# Side-chain substitutions in a minibinder directed at regX3

The target is the sensory transduction protein regX3 from Alphaproteobacteria.

Target sequence: MIVHIVEDDRAVADALYIVLGELGYLPTVYSDGETFLAEATVSAKDIVLLDLGLPGMSGVDVAHQLNSRASAPRIIAISGKTRAGLNRHLRDLPDMPLLRKPLSMEALAEAVA

Starting minibinder, 70 residues: NDITRQQAIDAVKRLAPRSTIRWVDDALVVVVFAPLTPRQHDRLHDQAQRLARRAGGDRVVLISISPPGQ

In silico complex, binder last:
């Protein structure tokens, strides 16, 4: 099982990489949604840790494309916004865990377990 | 800058010995492998932020976790 980190803030991505490695996972990092969708090999057992605030192709667009696959992975969203602030953007997506910035690593550990 | 980037790392390491600390661009990334109360987190964040700015950085990313197996 691989945890795919899709996050454009390189410092945040590095911190997540360190934390997930210490928790015993196999993290990988992508800095944008287009590269992630084009290049990542994502199995159904994998987790995608996805920043909804990506520049360019938005994290919501990435989530839609992942969920259109025959065998969608688990998606855990990261956002600076509350779930209420995101409801319009998320209404056609399956319910997914949302981790708010600034990140709680207890919440991250629970979400990935 | 009144301290080097390495001096900022060393100073934060003394404040939080069980940590991984490194620069990513102008951000000082600090991952602490111990649980911190919210007050301890805020205090360490402020101290690390001041040290990062003294070294010419612009921000800190601070995360704390319990080590696996605790």
């Amino acid at each position: 099982m691989i945890v795919h980190i899709v996050e454009d803030d390189r410092a945040v991505a590095d911190a997540l990489y360190i934390v997930l490695g210490e928790l015993g996972y196999l993290p990988t990092v992508y800095s944008d949604g287009e590269t992630f969708l084009a290049e990542a090999t994502v199995s159904a057992k994998d987790i995608v840790l996805l920043d909804l605030g990506l520049p360019g192709m938005s994290g919501v667009d990435v989530a839609h494309q992942l969920n259109s696959r025959a065998s969608a992975p688990r998606i855990i969203a990261i956002s600076g916004k509350t779930r209420a602030g995101l409801n319009r953007h998320l209404r056609d997506l399956p319910d997914m865990p949302l981790l708010r910035k600034p990140l709680s690593m207890e919440a991250l550990a629970e979400a990935v377990a | 800058n009144d301290i080097t980037r390495q001096q900022a790392i060393d100073a934060v390491k003394r404040l939080a010995p069980r940590s991984t600390i490194r620069w990513v661009d102008d951000a000082l990334v600090v991952v602490v492998f111990a649980p911190l109360t919210p007050r301890q987190h805020d205090r360490l964040h402020d101290q690390a932020q001041r040290l990062a700015r003294r070294a010419g950085g612009d921000r800190v990313v601070l995360i704390s976790i319990s080590p696996p197996g605790q």

All structures and binding effects described here are computed predictions rather than measurements.

(1) The starting design serves as the first template. The substitution p.Val24Trp enlarges a residue on the binder's first strand that rests against target Arg10, Ala11 and Asp14. Carrying it, the binder is predicted to interact far more weakly than the template does. The variant cannot be placed reliably on the target, so its contacts are unknown. The indole is probably too large for a site so close to the target helix, and valine stays.

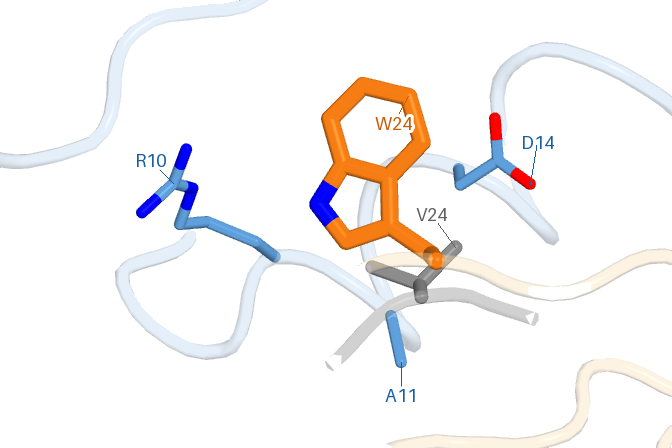
Binder substitution p.Val24Trp is shown with the old side chain in gray, the new one in orange, and target Arg10, Ala11 and Asp14 in blue. Each close-up shows one of several predicted models, with close polar atoms joined by dashes; the text counts only contacts that most of the models share.

(2) On the third strand, p.Ser64Leu replaces a serine that only grazes target Met105. Taken on its own, it appears to disfavor predicted binding strongly. No dependable binding arrangement emerges, and the serine's marginal contact does not explain so large a loss. Leucine may disturb the binder's own packing between the interface residues Ile63 and Ile65.

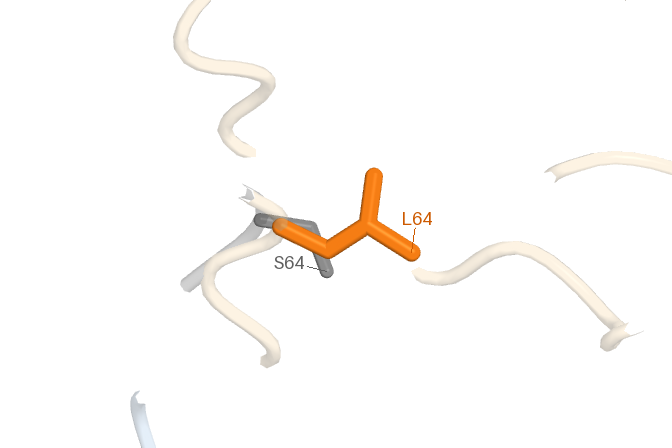
Binder substitution p.Ser64Leu is shown, with no target residue near enough to be drawn.

(3) The loop substitution p.Asp25Ser removes a carboxylate that forms a salt bridge with target Arg10. Here the change lowers predicted binding. Ser25 makes no lasting contact with the target, and a new contact between binder Val61 and target Val12 does not compensate. The likely cost is the charge pair, which a short, neutral side chain cannot supply.

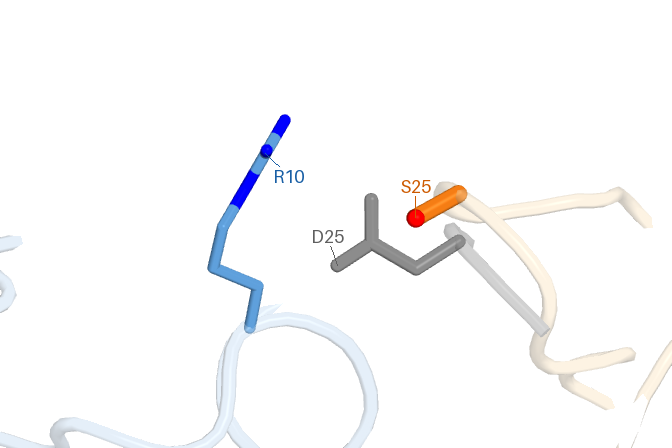
Binder substitution p.Asp25Ser is shown beside target Arg10.

(4) With p.Val61Asp, a charge enters a third-strand position that lies against target Ala11. The modelled interaction is weaker than that of the template. Asp61 touches Ala11 but also sits against the negatively charged target Asp14, and the binder shifts. Binder Arg22 trades its salt bridge with target Asp14 for one with Glu22, and binder Val29 gains target Asp14 and Ile18. Binder Thr20 and Val24 lose target Ile18 and Arg10, respectively. Repulsion between the carboxylates, together with the loss of a nonpolar side chain, plausibly drives this rearrangement.

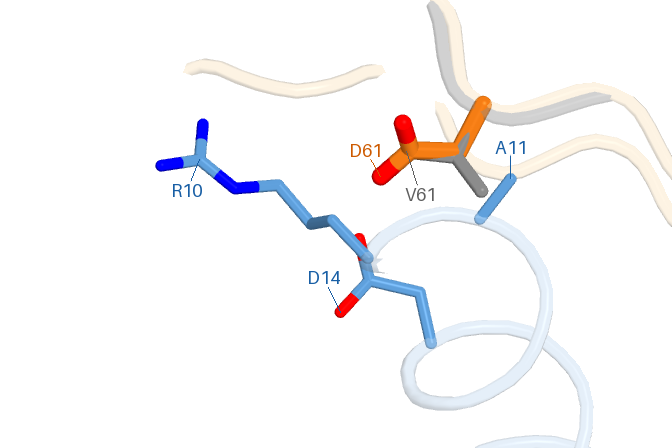
Binder substitution p.Val61Asp is shown with target Arg10, Ala11 and Asp14, the old binder being superimposed on the new pose.

(5) The substitution p.Pro67Leu alters a loop residue beyond the third strand that has no persistent target contact. By itself, it appears to favor binding in the prediction. Leu67 just brushes target Glu22, which is too little to explain the gain securely. Leucine may offer useful nonpolar reach, or removing proline may let the loop settle more easily. This variant becomes the template.

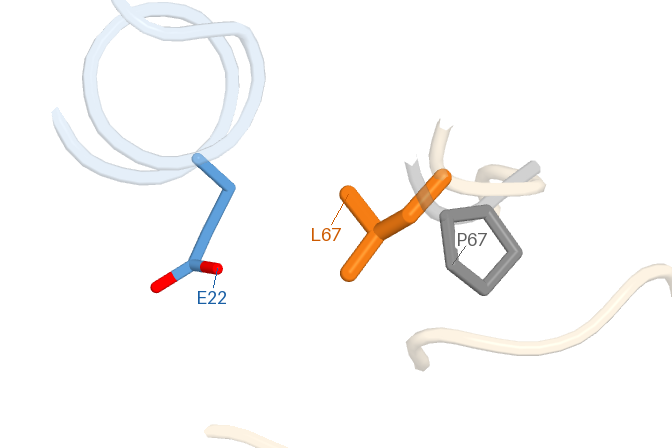
Binder substitution p.Pro67Leu is shown beside target Glu22.

(6) In the same loop, p.Ser66Lys replaces a serine that does not steadily engage the target. Here the substitution raises predicted binding. Lys66 makes only glancing contact with target Glu106. Attraction between the opposite charges is a reasonable inference, although no salt bridge is seen. Lys66 is carried forward with Leu67 in the template.

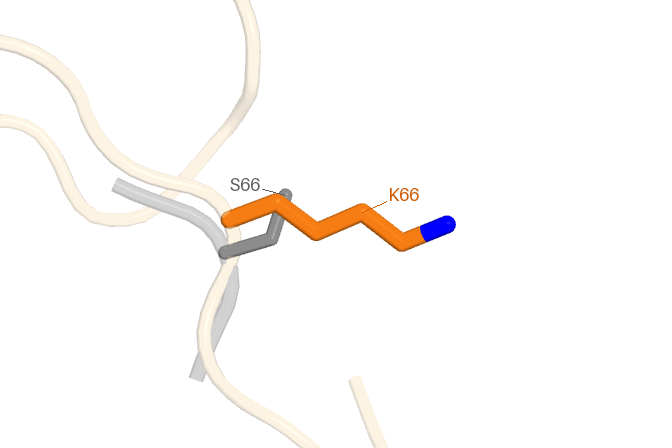
Binder substitution p.Ser66Lys is shown, with no target residue within drawing range.

(7) In the binder's first helix, p.Ile9Val trims one carbon from a residue with no stable target contact. The resulting binder forms a computed interaction that roughly matches that of the template. Val9 likewise stays out of the interface, and the fold presumably tolerates so conservative a change. The template keeps isoleucine.

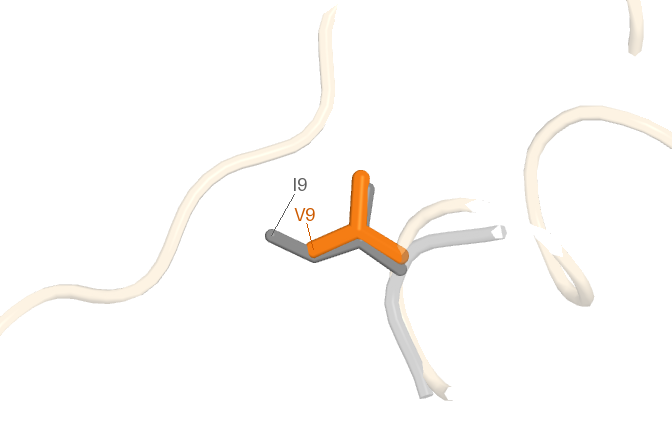
Binder substitution p.Ile9Val is shown without target residues, none being close enough to draw.

(8) The substitution p.Val61Ser puts a small polar residue in place of the third-strand valine that contacts target Ala11. Taken alone, it appears to disfavor modelled binding severely. The binder's placement is too uncertain for contacts to be assigned. Since aspartate also fares poorly here, the position probably needs a nonpolar side chain, and valine's preference for strand conformations may contribute.

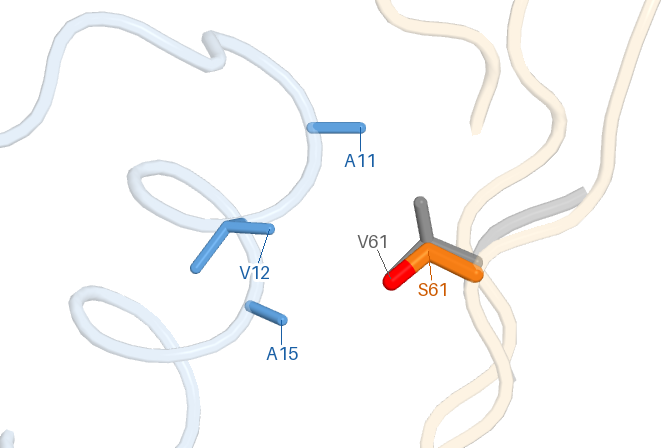
Binder substitution p.Val61Ser is shown with target Ala11, Val12 and Ala15.

(9) On the first strand, p.Thr20Leu replaces a threonine that leans on target Ile18. Here leucine lowers expected binding. It still meets Ile18, so the contacts leave the loss unexplained. One possibility is that threonine, which branches at its beta carbon, suits this strand better than a side chain that branches farther out.

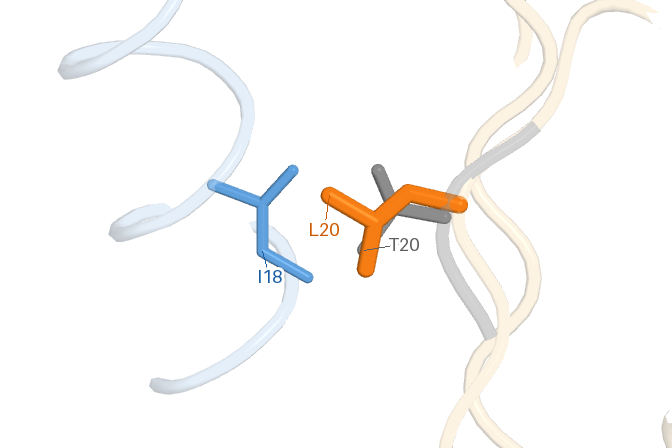
Binder substitution p.Thr20Leu is shown beside target Ile18.

(10) The substitution p.Arg22Lys changes a first-strand arginine that forms a salt bridge with target Asp14 and lies against Ile18. With lysine, the predicted interaction is weaker than the template's. Lys22 rests on Asp14 and preserves the salt bridge, but no longer touches Ile18. Charge alone thus seems insufficient, perhaps because the longer, broader arginine can serve both target residues at once.

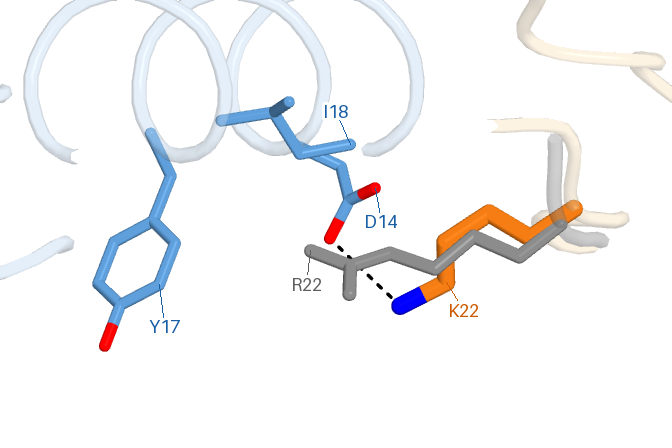
Binder substitution p.Arg22Lys is shown with target Asp14, Tyr17 and Ile18.

(11) With p.Asp25Tyr, an aromatic ring replaces the loop carboxylate paired with target Arg10. On its own, this appears to disfavor computed binding. Tyr25 lies against Arg10, but the salt bridge is gone. Together with the serine variant, this suggests that the position contributes through negative charge, for which simple contact is no substitute.

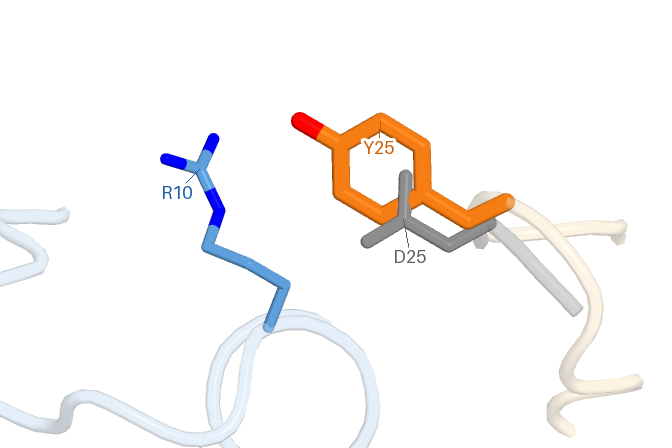
Binder substitution p.Asp25Tyr is shown beside target Arg10.

(12) The substitution p.Leu67Arg replaces the loop leucine, which in the current template rests against target Glu22. Here arginine reduces predicted binding, even though it forms a salt bridge with Glu22. A charge pair must repay the cost of shedding water and ordering a flexible side chain. This one may be worth less than leucine's packing against the same glutamate.

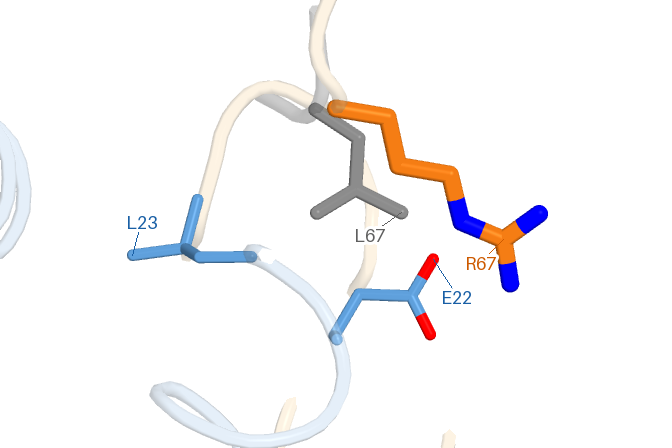
Binder substitution p.Leu67Arg is shown with target Glu22 and Leu23.

(13) At the same position, p.Leu67Phe exchanges the leucine on target Glu22 for an aromatic residue. Carrying phenylalanine, the binder forms a weaker modelled interaction than the template does. Phe67 keeps the Glu22 contact and binder Val31 gains target Val19, but binder Ile65 and Pro68 both lose target Leu23. The rigid ring may lift the neighboring segment away, implying that shape matters here as well as hydrophobicity.

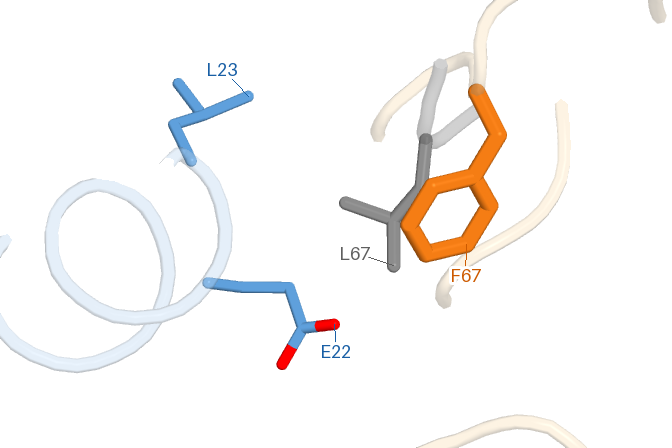
Binder substitution p.Leu67Phe is shown with target Glu22 and Leu23.

(14) On the third strand, p.Ile65Leu moves the branch point of a side chain that contacts target Leu23 and Met105. In isolation, the change appears to work against predicted binding. Leu65 retains both partners and adds target Val19, so lost contacts cannot be the explanation. Beta-branched isoleucine may support the strand better or fit this hydrophobic patch with less strain.

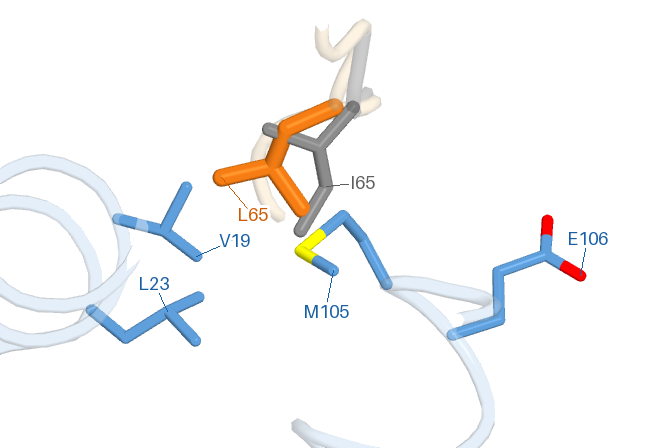
Binder substitution p.Ile65Leu is shown with target Val19, Leu23, Met105 and Glu106.

(15) The substitution p.Ile63Tyr enlarges a third-strand residue that sits against target Ala15 and Met105. Here tyrosine raises computed binding. Tyr63 keeps both contacts and extends to Leu103 in a target loop, while binder Val31 and Val61 gain target Val19 and Val12, respectively. The ring probably fills space that isoleucine leaves open and helps the sheet seat more closely. Tyr63 joins Lys66 and Leu67 in the template.

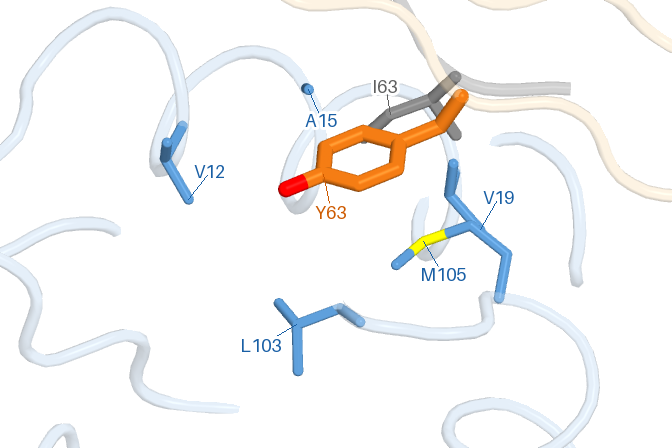
Binder substitution p.Ile63Tyr is shown with target Val12, Ala15, Val19, Leu103 and Met105.

(16) With p.Thr20Ile, the first-strand threonine on target Ile18 becomes fully nonpolar. The predicted interaction is about equal to that of the template. Ile20 touches target Glu22 as well as Ile18, without evident benefit. Because isoleucine is tolerated where leucine is not, beta branching seems more important than the hydroxyl group, although the two variants arise from different templates. Threonine is retained.

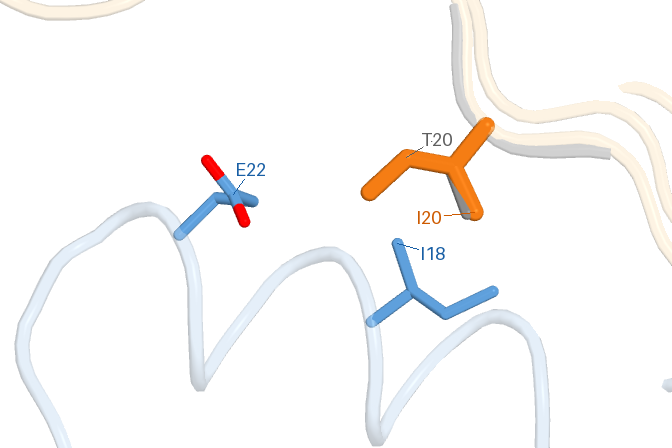
Binder substitution p.Thr20Ile is shown with target Ile18 and Glu22.

(17) The substitution p.Ile65Ser shortens the third-strand residue that now contacts target Val19, Leu23 and Met105. Taken on its own, it appears to disfavor predicted binding greatly. Ser65 keeps Met105 and forms a hydrogen bond to target Glu106, but gives up Val19 and Leu23. Binder Pro68 also loses Leu23, while binder Asp25 adds packing against target Arg10. These gains apparently fall well short of paying for the uncovered hydrophobic patch.

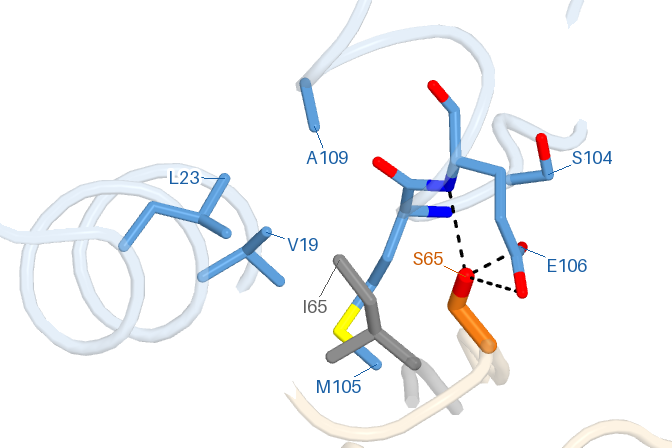
Binder substitution p.Ile65Ser is shown with target residues including Val19, Leu23, Met105 and Glu106.

(18) Also on the third strand, p.Arg59Lys replaces an arginine that forms a salt bridge with Asp9 in a target loop. Here the change keeps modelled binding about steady. Lys59 preserves the bridge, suggesting that positive charge is the main requirement. Unlike binder Arg22, this arginine has no additional packing contact to lose. The template is unchanged.

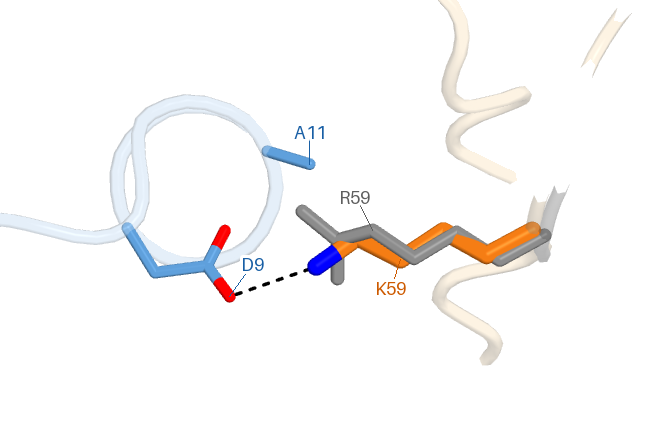
Binder substitution p.Arg59Lys is shown with target Asp9 and Ala11.

(19) The loop substitution p.Phe33Leu removes an aromatic ring that lies against target Glu22. Carrying leucine, the binder is expected to interact about as strongly as the template does. Leu33 maintains the Glu22 contact, although binder Ile65 loses target Leu23. An aromatic ring therefore seems unnecessary here, but leucine offers no advantage and is not carried forward.

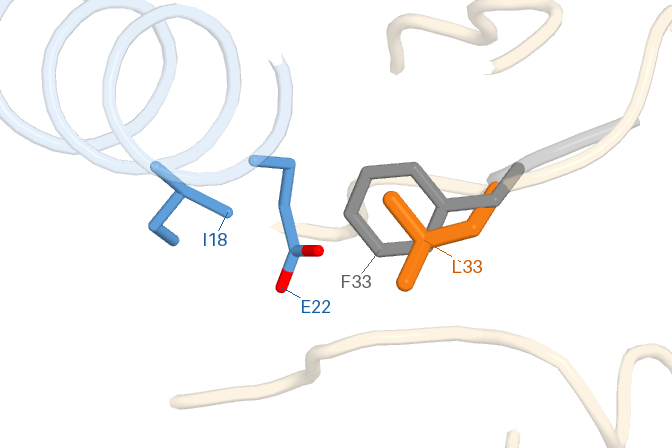
Binder substitution p.Phe33Leu is shown with target Ile18 and Glu22.

The best design overall carries p.Ile63Tyr/p.Ser66Lys/p.Pro67Leu. It is predicted to bind far better than the starting design, and its interface is modelled with confidence.

Final sequence: NDITRQQAIDAVKRLAPRSTIRWVDDALVVVVFAPLTPRQHDRLHDQAQRLARRAGGDRVVLYSIKLPGQ

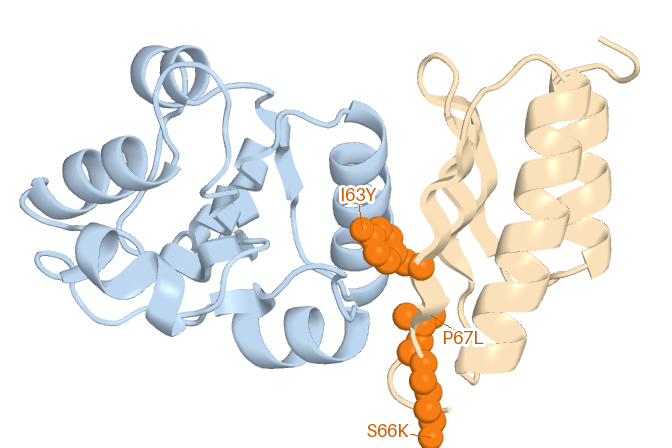
The whole final complex is shown with the target in pale blue, the binder in pale orange and the side chains that differ from the start as orange spheres.

Against this target, the predictions favor a largely nonpolar sheet face laid across the helix bearing target Ala11, Ala15, Ile18 and Val19. Binder valines 24, 29, 31 and 61 supply compact contacts, although positions 29 and 31 are not varied here. Binder position 63 benefits from a tyrosine that reaches target Leu103, and position 65 prefers isoleucine over the patch formed by target Val19, Leu23 and Met105. At binder position 20, either beta-branched threonine or isoleucine suits target Ile18.

Around this core, the predictions favor complementary charges, pairing binder Arg22 with target Asp14, binder Asp25 with target Arg10, and arginine or lysine at binder position 59 with target Asp9. Target Glu22 is well served by packing, from leucine at binder position 67 and phenylalanine or leucine at 33. Lysine is preferred to serine at binder position 66, although its hydrogen bond to target Glu106 in the final design is a backbone interaction, leaving the side chain's role uncertain.

The largest predicted penalties come from tryptophan at binder position 24, leucine at 64, and serine at 61 or 65. The predictions also argue against an acid at 61, a neutral residue at 25, lysine at 22, leucine at 20 or 65, and arginine or phenylalanine at 67.